Engineering a nanobody against STAG3-like protein 3

The target is human STAG3-like protein 3.

Target sequence: MIFSMLRKLPKVTCRDVLPEIRAICIEEIGCWMQSYSTSFLTDSYLKYIGWTLHDKHREVRVKCVKALKGLYGNRDLTARLELFTGCFKDWMVSMIMDREYSVAVEAVRLLILILKNMEGVLMDVDCESVYPIV

Starting nanobody, numbered sequentially: QVQLQESGGGLVQPGGSLRLSCAASGFTFSDYLMYWVRQAPEKGLEWVSTISARRGRPYYKDSVKGRFTVSRDNAKNTLYLQMNSLKPEDAAQYYCAAAGIGYYGFEDYRGQGTQVTVSS

The two are predicted to dock like this:
């Protein structure tokens, strides 16, 4: 079930790449995956987004969540997100407790989209975590 | 082999202009996000401007918005930075860089840099 943790390369983690560049790349990839889903909604790009959800910079994490909101908000794509959701659901739920308020708010909005558009994916416990905020 | 060669740096007076160029080879230029970073003496690397792949959307650090214009010519495999209204704080080594998502993850390449000096 682990979405290829073997692909966590040193040049992707703890590297000199500036957070502004990481954030812009995530934003552009999100747009590509929505606009050109046949070519870009792939395990490689989804894995990169999933790994980057753990980024230490809030702006990068916000861009990751926003990219995912664009995907989960499109019912035509949600079937192709099932593996990713299984691999990263627990982390996405945990992000509602993110230290940065802006990240936590976007994570709640993401989970609402997952609940709305992906029948049976969230457990009752997960739904309780979302409901107090609404 | 990836190569990024910057040019167009030099000495300019405050308020002056310079145009930097970056010739790229060894990768499919149009598929990569291109960006400029700079480093002043005794300071860290600072992001300046980015232009995305495909959409060609420009992004700027707040302190350079309105003064700098990033552009790319995919037919010539060249990245540009037009710098107007230069200030002493813009003096730095400017690096051209390329970023993309490859099969094994994020790829990031950087050139050797070109010096911009602004005399006060």
């Amino acid at each position: 079930m682990i979405f290829s943790m073997l692909r966590k390369l040193p040049k992707v983690t703890c590297r000199d790449v500036l957070p502004e560049i990481r954030a812009i790349c995530i934003e552009e990839i999100g747009c590509w995956m929505q606009s050109y889903s046949t070519s870009f909604l792939t395990d490689s790009y989804l894995k990169y987004i999933g790994w980057t959800l753990h980024d230490k910079h809030r702006e990068v994490r916000v861009k990751c969540v926003k990219a995912l909101k664009g995907l989960y908000g499109n019912r035509d794509l949600t079937a192709r997100l099932e593996l990713f959701t299984g691999c990263f659901k627990d982390w996405m739920v945990s992000m509602i407790m993110d230290r940065e308020y802006s990240v936590a708010v976007e994570a709640v909005r993401l989970l609402i989209l997952i609940l709305k558009n992906m029948e049976g994916v969230l457990m009752d416990v997960d739904c309780e975590s979302v409901y107090p905020i609404v | 082999q990836v190569q990024l060669q910057e040019s167009g740096g030099g000495l300019v007076q405050p308020g002056g202009s310079l145009r930097l160029s970056c010739a790229a080879s060894g990768f499919t230029f149009s598929d990569y996000l291109m960006y400029w970073v700079r480093q002043a003496p005794e300071k860290g690397l600072e992001w300046v401007s980015t232009i995305s792949a495909r959409r060609g959307r420009p992004y700027y650090k707040d302190s350079v918005k309105g003064r700098f214009t990033v552009s790319r010519d995919n037919a010539k495999n060249t990245l540009y930075l037009q710098m107007n209204s230069l200030k002493p704080e813009d003096a730095a080594q400017y690096y051209c860089a390329a970023a993309g998502i490859g099969y094994y993850g994020f790829e990031d390449y950087r050139g050797q840099g070109t010096q911009v000096t602004v005399s006060s």

All structures are computed, and the effect of each mutation is inferred from those predictions rather than measured.

1. The mutation under evaluation is p.Arg54Met, and the variant is predicted to bind about as tightly as the starting design. In the binder's CDR2, Arg54 lies against target Trp32 and Phe40. Methionine keeps the tryptophan contact and meets target Tyr36 as the pose shifts, suggesting that this aromatic patch does not need a charged partner. The starting design remains the running best.

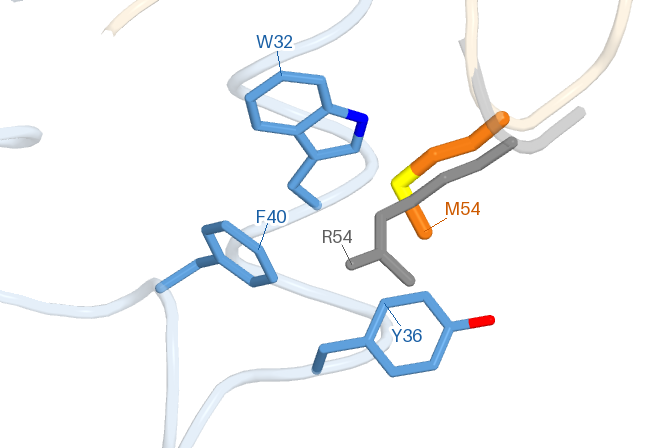
The p.Arg54Met site with target Trp32, Tyr36 and Phe40, showing the old side chain in gray, the new in orange and target residues in blue. The close-ups each come from a single predicted structure, whose polar contacts are dashed; only those that persist from model to model count as bonds in the text.

2. Summary for p.Tyr35Met/p.Arg57Ser/p.Ile101Trp/p.Tyr104Glu: a predicted setback. Binder Met35 still touches target Ile21, but Ser57 gives up a salt bridge to target Glu27. In CDR3, Trp101 leaves target Ile29 and reaches Met5 and Ser44, while binder Glu104 trades contact with target Leu9 for a salt bridge to Lys8. The pose shifts and no single mutation can be blamed. None is kept.

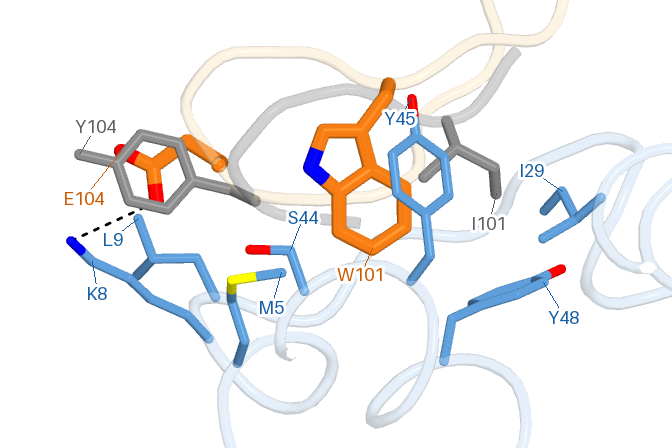
The p.Ile101Trp/p.Tyr104Glu sites with target Met5, Lys8, Leu9, Ile29 and Tyr45.

3. By prediction, p.Ser52Thr may render the binder less potent at binding than the running best. Either CDR2 side chain rests against target Glu28, but the pose moves, separating binder Trp47 from target Ile24 and binder Arg54 from target Trp32 and Phe40. The added methyl group may be awkward in this particular background, and the variant is set aside.

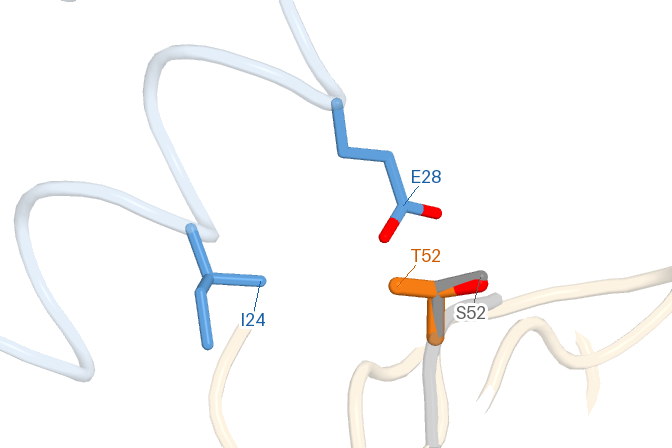
The p.Ser52Thr site with target Ile24 and Glu28, the old binder overlaid on the new pose.

4. Here p.Arg54Phe/p.Phe106Tyr/p.Asp108Asn is evaluated, and the result is a tighter predicted binder than the running best. Binder Phe54 lies against target Trp32, and binder Tyr106 retains phenylalanine's contacts with target Val17, Cys25 and Tyr48. Binder Asn108 only grazes target Asp16 and Val17, whereas aspartate rested on the valine. Removing a negative charge near target Asp16 could help, although that effect is not isolated. All three mutations are carried forward.

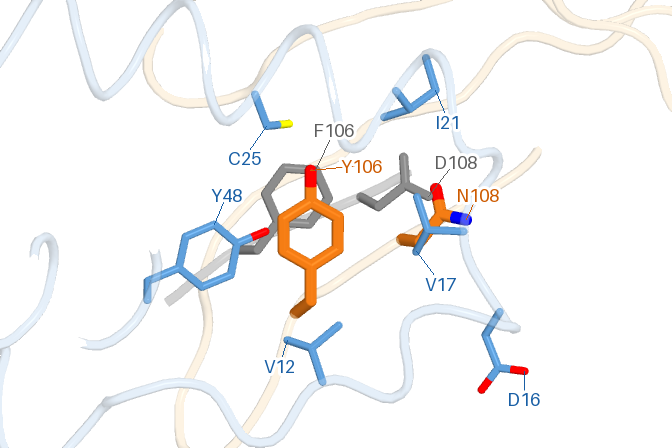
The p.Phe106Tyr/p.Asp108Asn sites with target Asp16, Val17, Cys25 and Tyr48.

5. For p.Arg55Gly/p.Ile101Leu/p.Asn108Asp, the computed result is a setback. Binder Gly55 loses arginine's salt bridge to target Glu28 and its contact with Cys31, while binder Arg57 switches from target Glu27 to Glu28 in a shifted pose. Binder Leu101 adds contacts with target Tyr45 and Tyr48, and position 108 regains its charge beside target Val17. The added packing apparently fails to offset the other changes, so the running best stands.

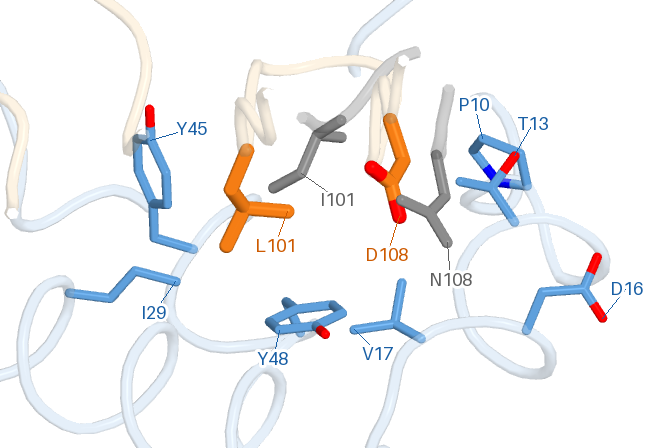
The p.Ile101Leu/p.Asn108Asp sites with target Asp16, Val17, Ile29, Tyr45 and Tyr48.

6. On its own, p.Ile101Leu is expected to leave the binder about as potent at binding as the running best. Isoleucine touches target Ile29, and leucine also reaches target Tyr45 and Tyr48. The pose shifts, however, and binder Tyr103 leaves target Lys8, so gains and losses may cancel. The mutation is not retained.

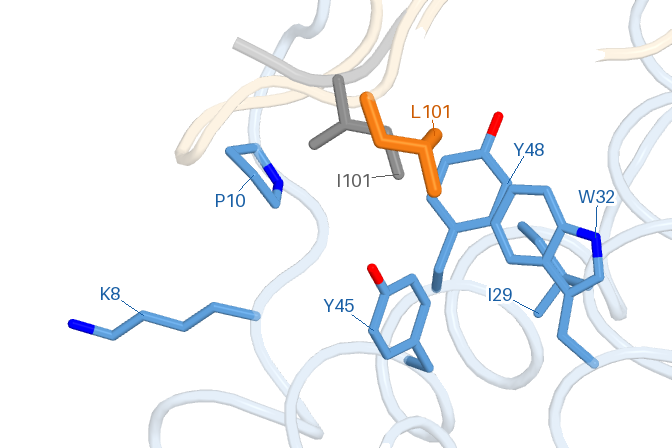
The p.Ile101Leu site with target Lys8, Ile29, Tyr45 and Tyr48.

7. The variant under evaluation is p.Asp31Lys/p.Arg55Gly/p.Arg57Lys/p.Ile101Leu, and it is predicted to bind far more loosely than the running best. Lys31 in CDR1 merely brushes target Trp32, and binder Leu101 again reaches target Tyr45 and Tyr48. Neither Gly55 nor Lys57 of the binder holds a stable contact, so their predecessors' salt bridges to target Glu28 and Glu27 vanish. Losing both arginines beside this acidic patch plausibly contributes, and the variant is discarded.

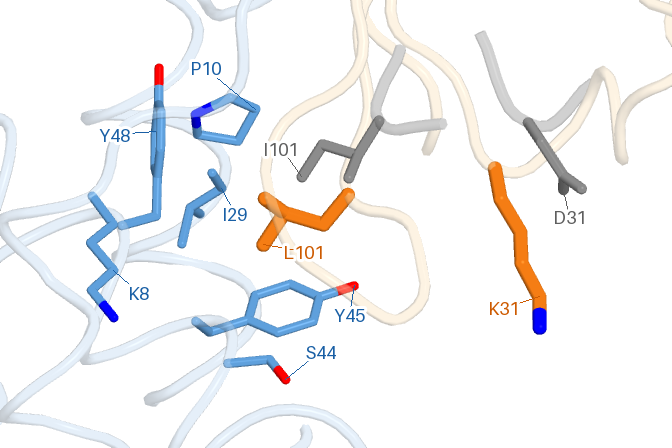
The p.Asp31Lys/p.Ile101Leu sites with target Ile29, Ser44, Tyr45 and Tyr48.

8. Summary for p.Ser52Thr/p.Ala99Leu/p.Gly100Arg/p.Ile101Leu: a large predicted improvement. Binder Ala99 hardly reaches target Ile21, whereas leucine settles against target Val17. Binder Leu101 spans target Cys25, Ile29, Tyr45 and Tyr48. Binder Thr52 touches target Glu28 without serine's hydrogen bond, and position 100 has no lasting contact before or after. Fuller hydrophobic packing by CDR3 in the shifted pose may explain the gain, but credit cannot be assigned. All four mutations are kept, including two that individually gave a setback and a neutral result.

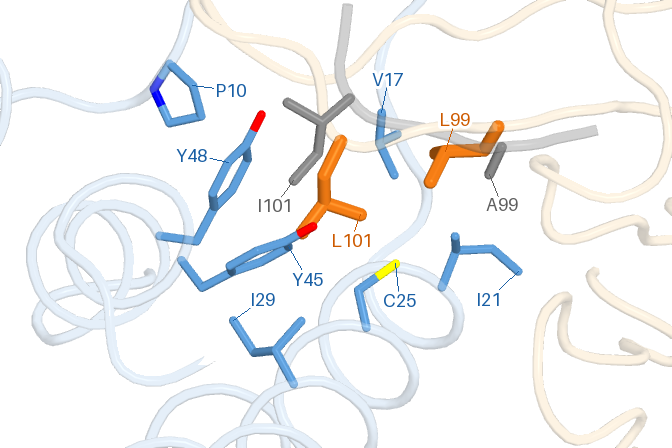
The p.Ala99Leu/p.Ile101Leu sites with target Val17, Ile21, Cys25, Ile29, Tyr45 and Tyr48.

9. In the prediction, p.Phe54Ile/p.Leu101Ile/p.Tyr106Phe renders the binder far less potent at binding than the running best. Binder position 54 moves from target Tyr36 to Trp32. Binder Ile101 also meets that tryptophan but loses target Tyr45 and Tyr48, while binder Phe106 leaves target Tyr48 and gains Cys14 and a backbone hydrogen bond with Val12. Withdrawal of these side chains from the target tyrosines is a plausible cost. The running best is unchanged.

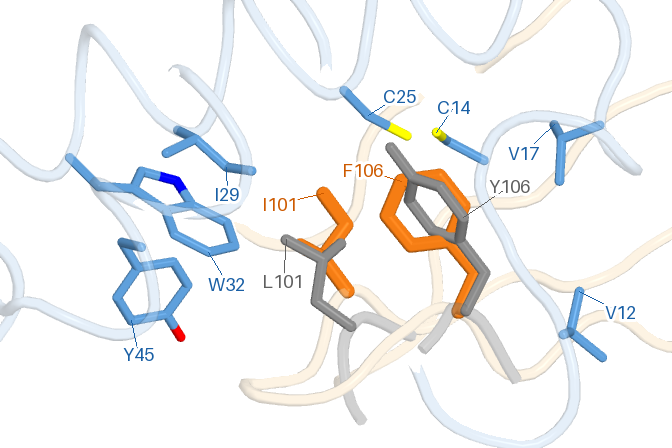
The p.Leu101Ile/p.Tyr106Phe sites with target Val12, Cys14, Cys25, Trp32 and Tyr45.

10. It is the reversion p.Phe54Arg that is evaluated, and the modelled binding is about as tight as that of the running best. Phenylalanine touches target Tyr36, whereas arginine lies along target Trp32 and Phe40. As in variant 1, this aromatic patch seems to accept different large side chains. The binder keeps Phe54.

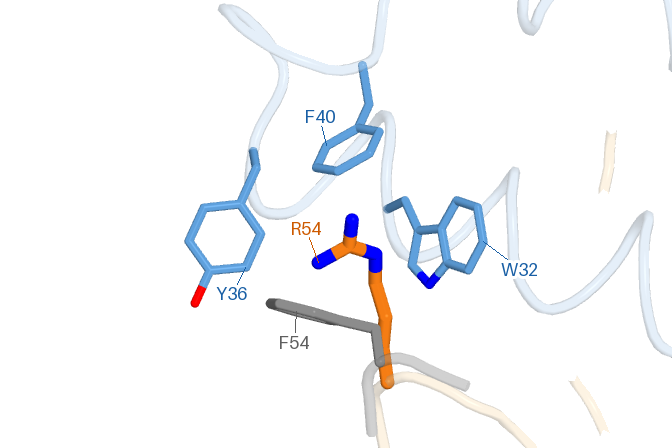
The p.Phe54Arg site with target Trp32, Tyr36 and Phe40.

11. For p.Gly56Asn/p.Leu101Pro/p.Asn108Asp, the computed result is a large setback. Binder position 56 still has no stable partner, Pro101 keeps leucine's contacts and adds target Trp32, and binder Asp108 only skims target Val12 and Val17. Target Glu28 loses its salt bridge to binder Arg55 and its hydrogen bond to binder Tyr59. Altered loop geometry from adding proline or removing glycine could be responsible, as could the restored charge. None of the mutations is retained.

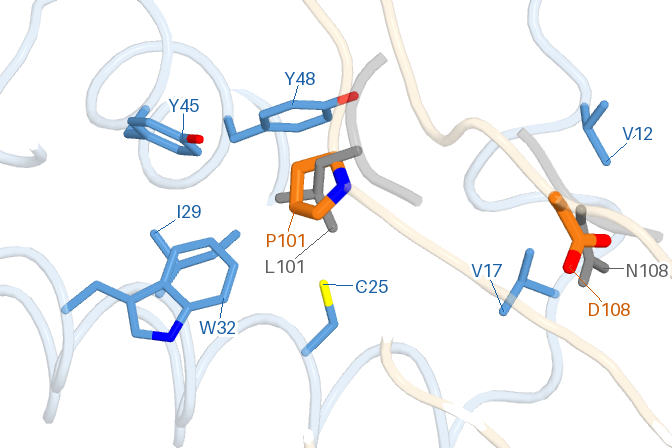
The p.Leu101Pro/p.Asn108Asp sites with target Val12, Val17, Trp32, Tyr45 and Tyr48.

12. Taken alone, p.Arg55Gly may render the binder slightly more potent at binding than the running best, according to the prediction. Glycine gives up the salt bridge to target Glu28 and the contact with Cys31, and binder Leu101 leaves target Ile29. These losses do not explain the gain, although binder Arg57 pairs with target Glu28 and may make a second arginine dispensable in this background. The mutation is carried forward.

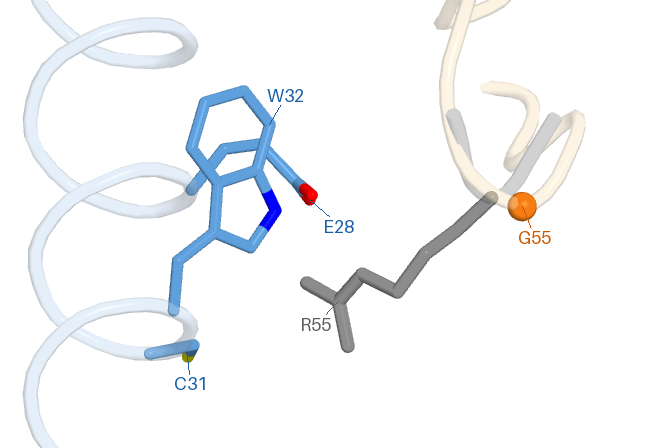
The p.Arg55Gly site with target Glu28, Cys31 and Trp32.

13. Under evaluation is p.Leu33Tyr/p.Thr50Val/p.Asn108Val, which gives a far looser predicted binder than the running best. In CDR1, Tyr33 rests on target Cys25 and Glu28, replacing leucine's glancing contacts. Binder Val50 keeps target Ile24, while binder Val108 scarcely reaches target Val17. Elsewhere, binder Tyr106 loses target Cys25 and Tyr48, and binder Gly105 loses its backbone hydrogen bond to that tyrosine. The larger residue 33 may displace CDR3, though it is not tested alone. The variant is dropped.

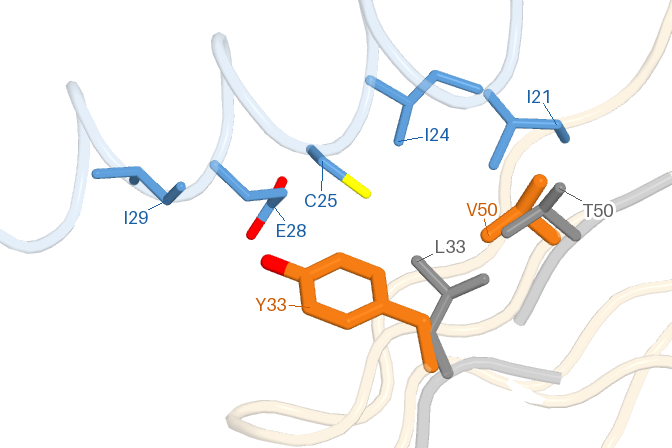
The p.Leu33Tyr/p.Thr50Val sites with target Ile21, Ile24, Cys25 and Glu28.

14. Summary for p.Tyr59Trp/p.Leu101Tyr/p.Tyr106Ile/p.Asn108Ile: a large predicted setback. Binder Trp59 keeps target Ile24 but loses the hydrogen bond to Glu28, and binder Tyr101 exchanges target Cys25 for Met5. Binder Ile106 gains target Cys14 but gives up Val17, Arg22 and Cys25, while binder Ile108 only brushes target Val17. Poorer coverage around target Cys25 may contribute, and the running best stands.

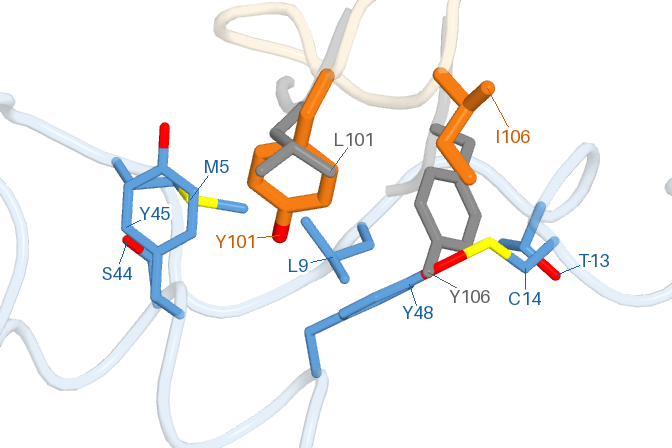
The p.Leu101Tyr/p.Tyr106Ile sites with target Met5, Cys14, Tyr45 and Tyr48.

The overall best is variant 12, which is predicted to bind far better than the starting design and has a confidently modelled interface. It carries p.Ser52Thr/p.Arg54Phe/p.Arg55Gly/p.Ala99Leu/p.Gly100Arg/p.Ile101Leu/p.Phe106Tyr/p.Asp108Asn.

Final sequence: QVQLQESGGGLVQPGGSLRLSCAASGFTFSDYLMYWVRQAPEKGLEWVSTITAFGGRPYYKDSVKGRFTVSRDNAKNTLYLQMNSLKPEDAAQYYCAALRLGYYGYENYRGQGTQVTVSS

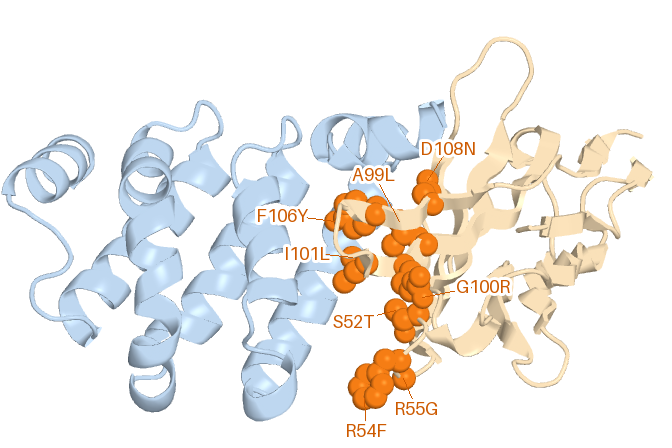
The final complex, with the target in pale blue, the binder in pale orange and side chains that differ from the start as orange spheres.

The predictions favor a CDR3 that covers the target's largely hydrophobic surface at Val17, Cys25, Tyr45 and Tyr48. The binder does this with leucines at 99 and 101, tyrosine at 106 and neutral asparagine at 108, although these preferences rest on combined mutations. The backbone of binder Gly102, Tyr103 and Gly105 adds hydrogen bonds to target Lys47 and Tyr48.

Alongside, binder Tyr35, Val37, Trp47 and Thr50 supply aromatic and compact side chains that cover target Leu18, Ile21 and Ile24. Acidic target Glu28 is matched by a positive charge at binder Arg57 and a hydrogen bond from binder Tyr59. Binder position 54 tolerates several large side chains near target Trp32, and position 55 needs no side chain in the final background.

The predictions disfavor combinations that remove both CDR2 arginines, restore aspartate at binder position 108, enlarge residue 33, put proline or a bulky aromatic at 101, or replace Tyr106.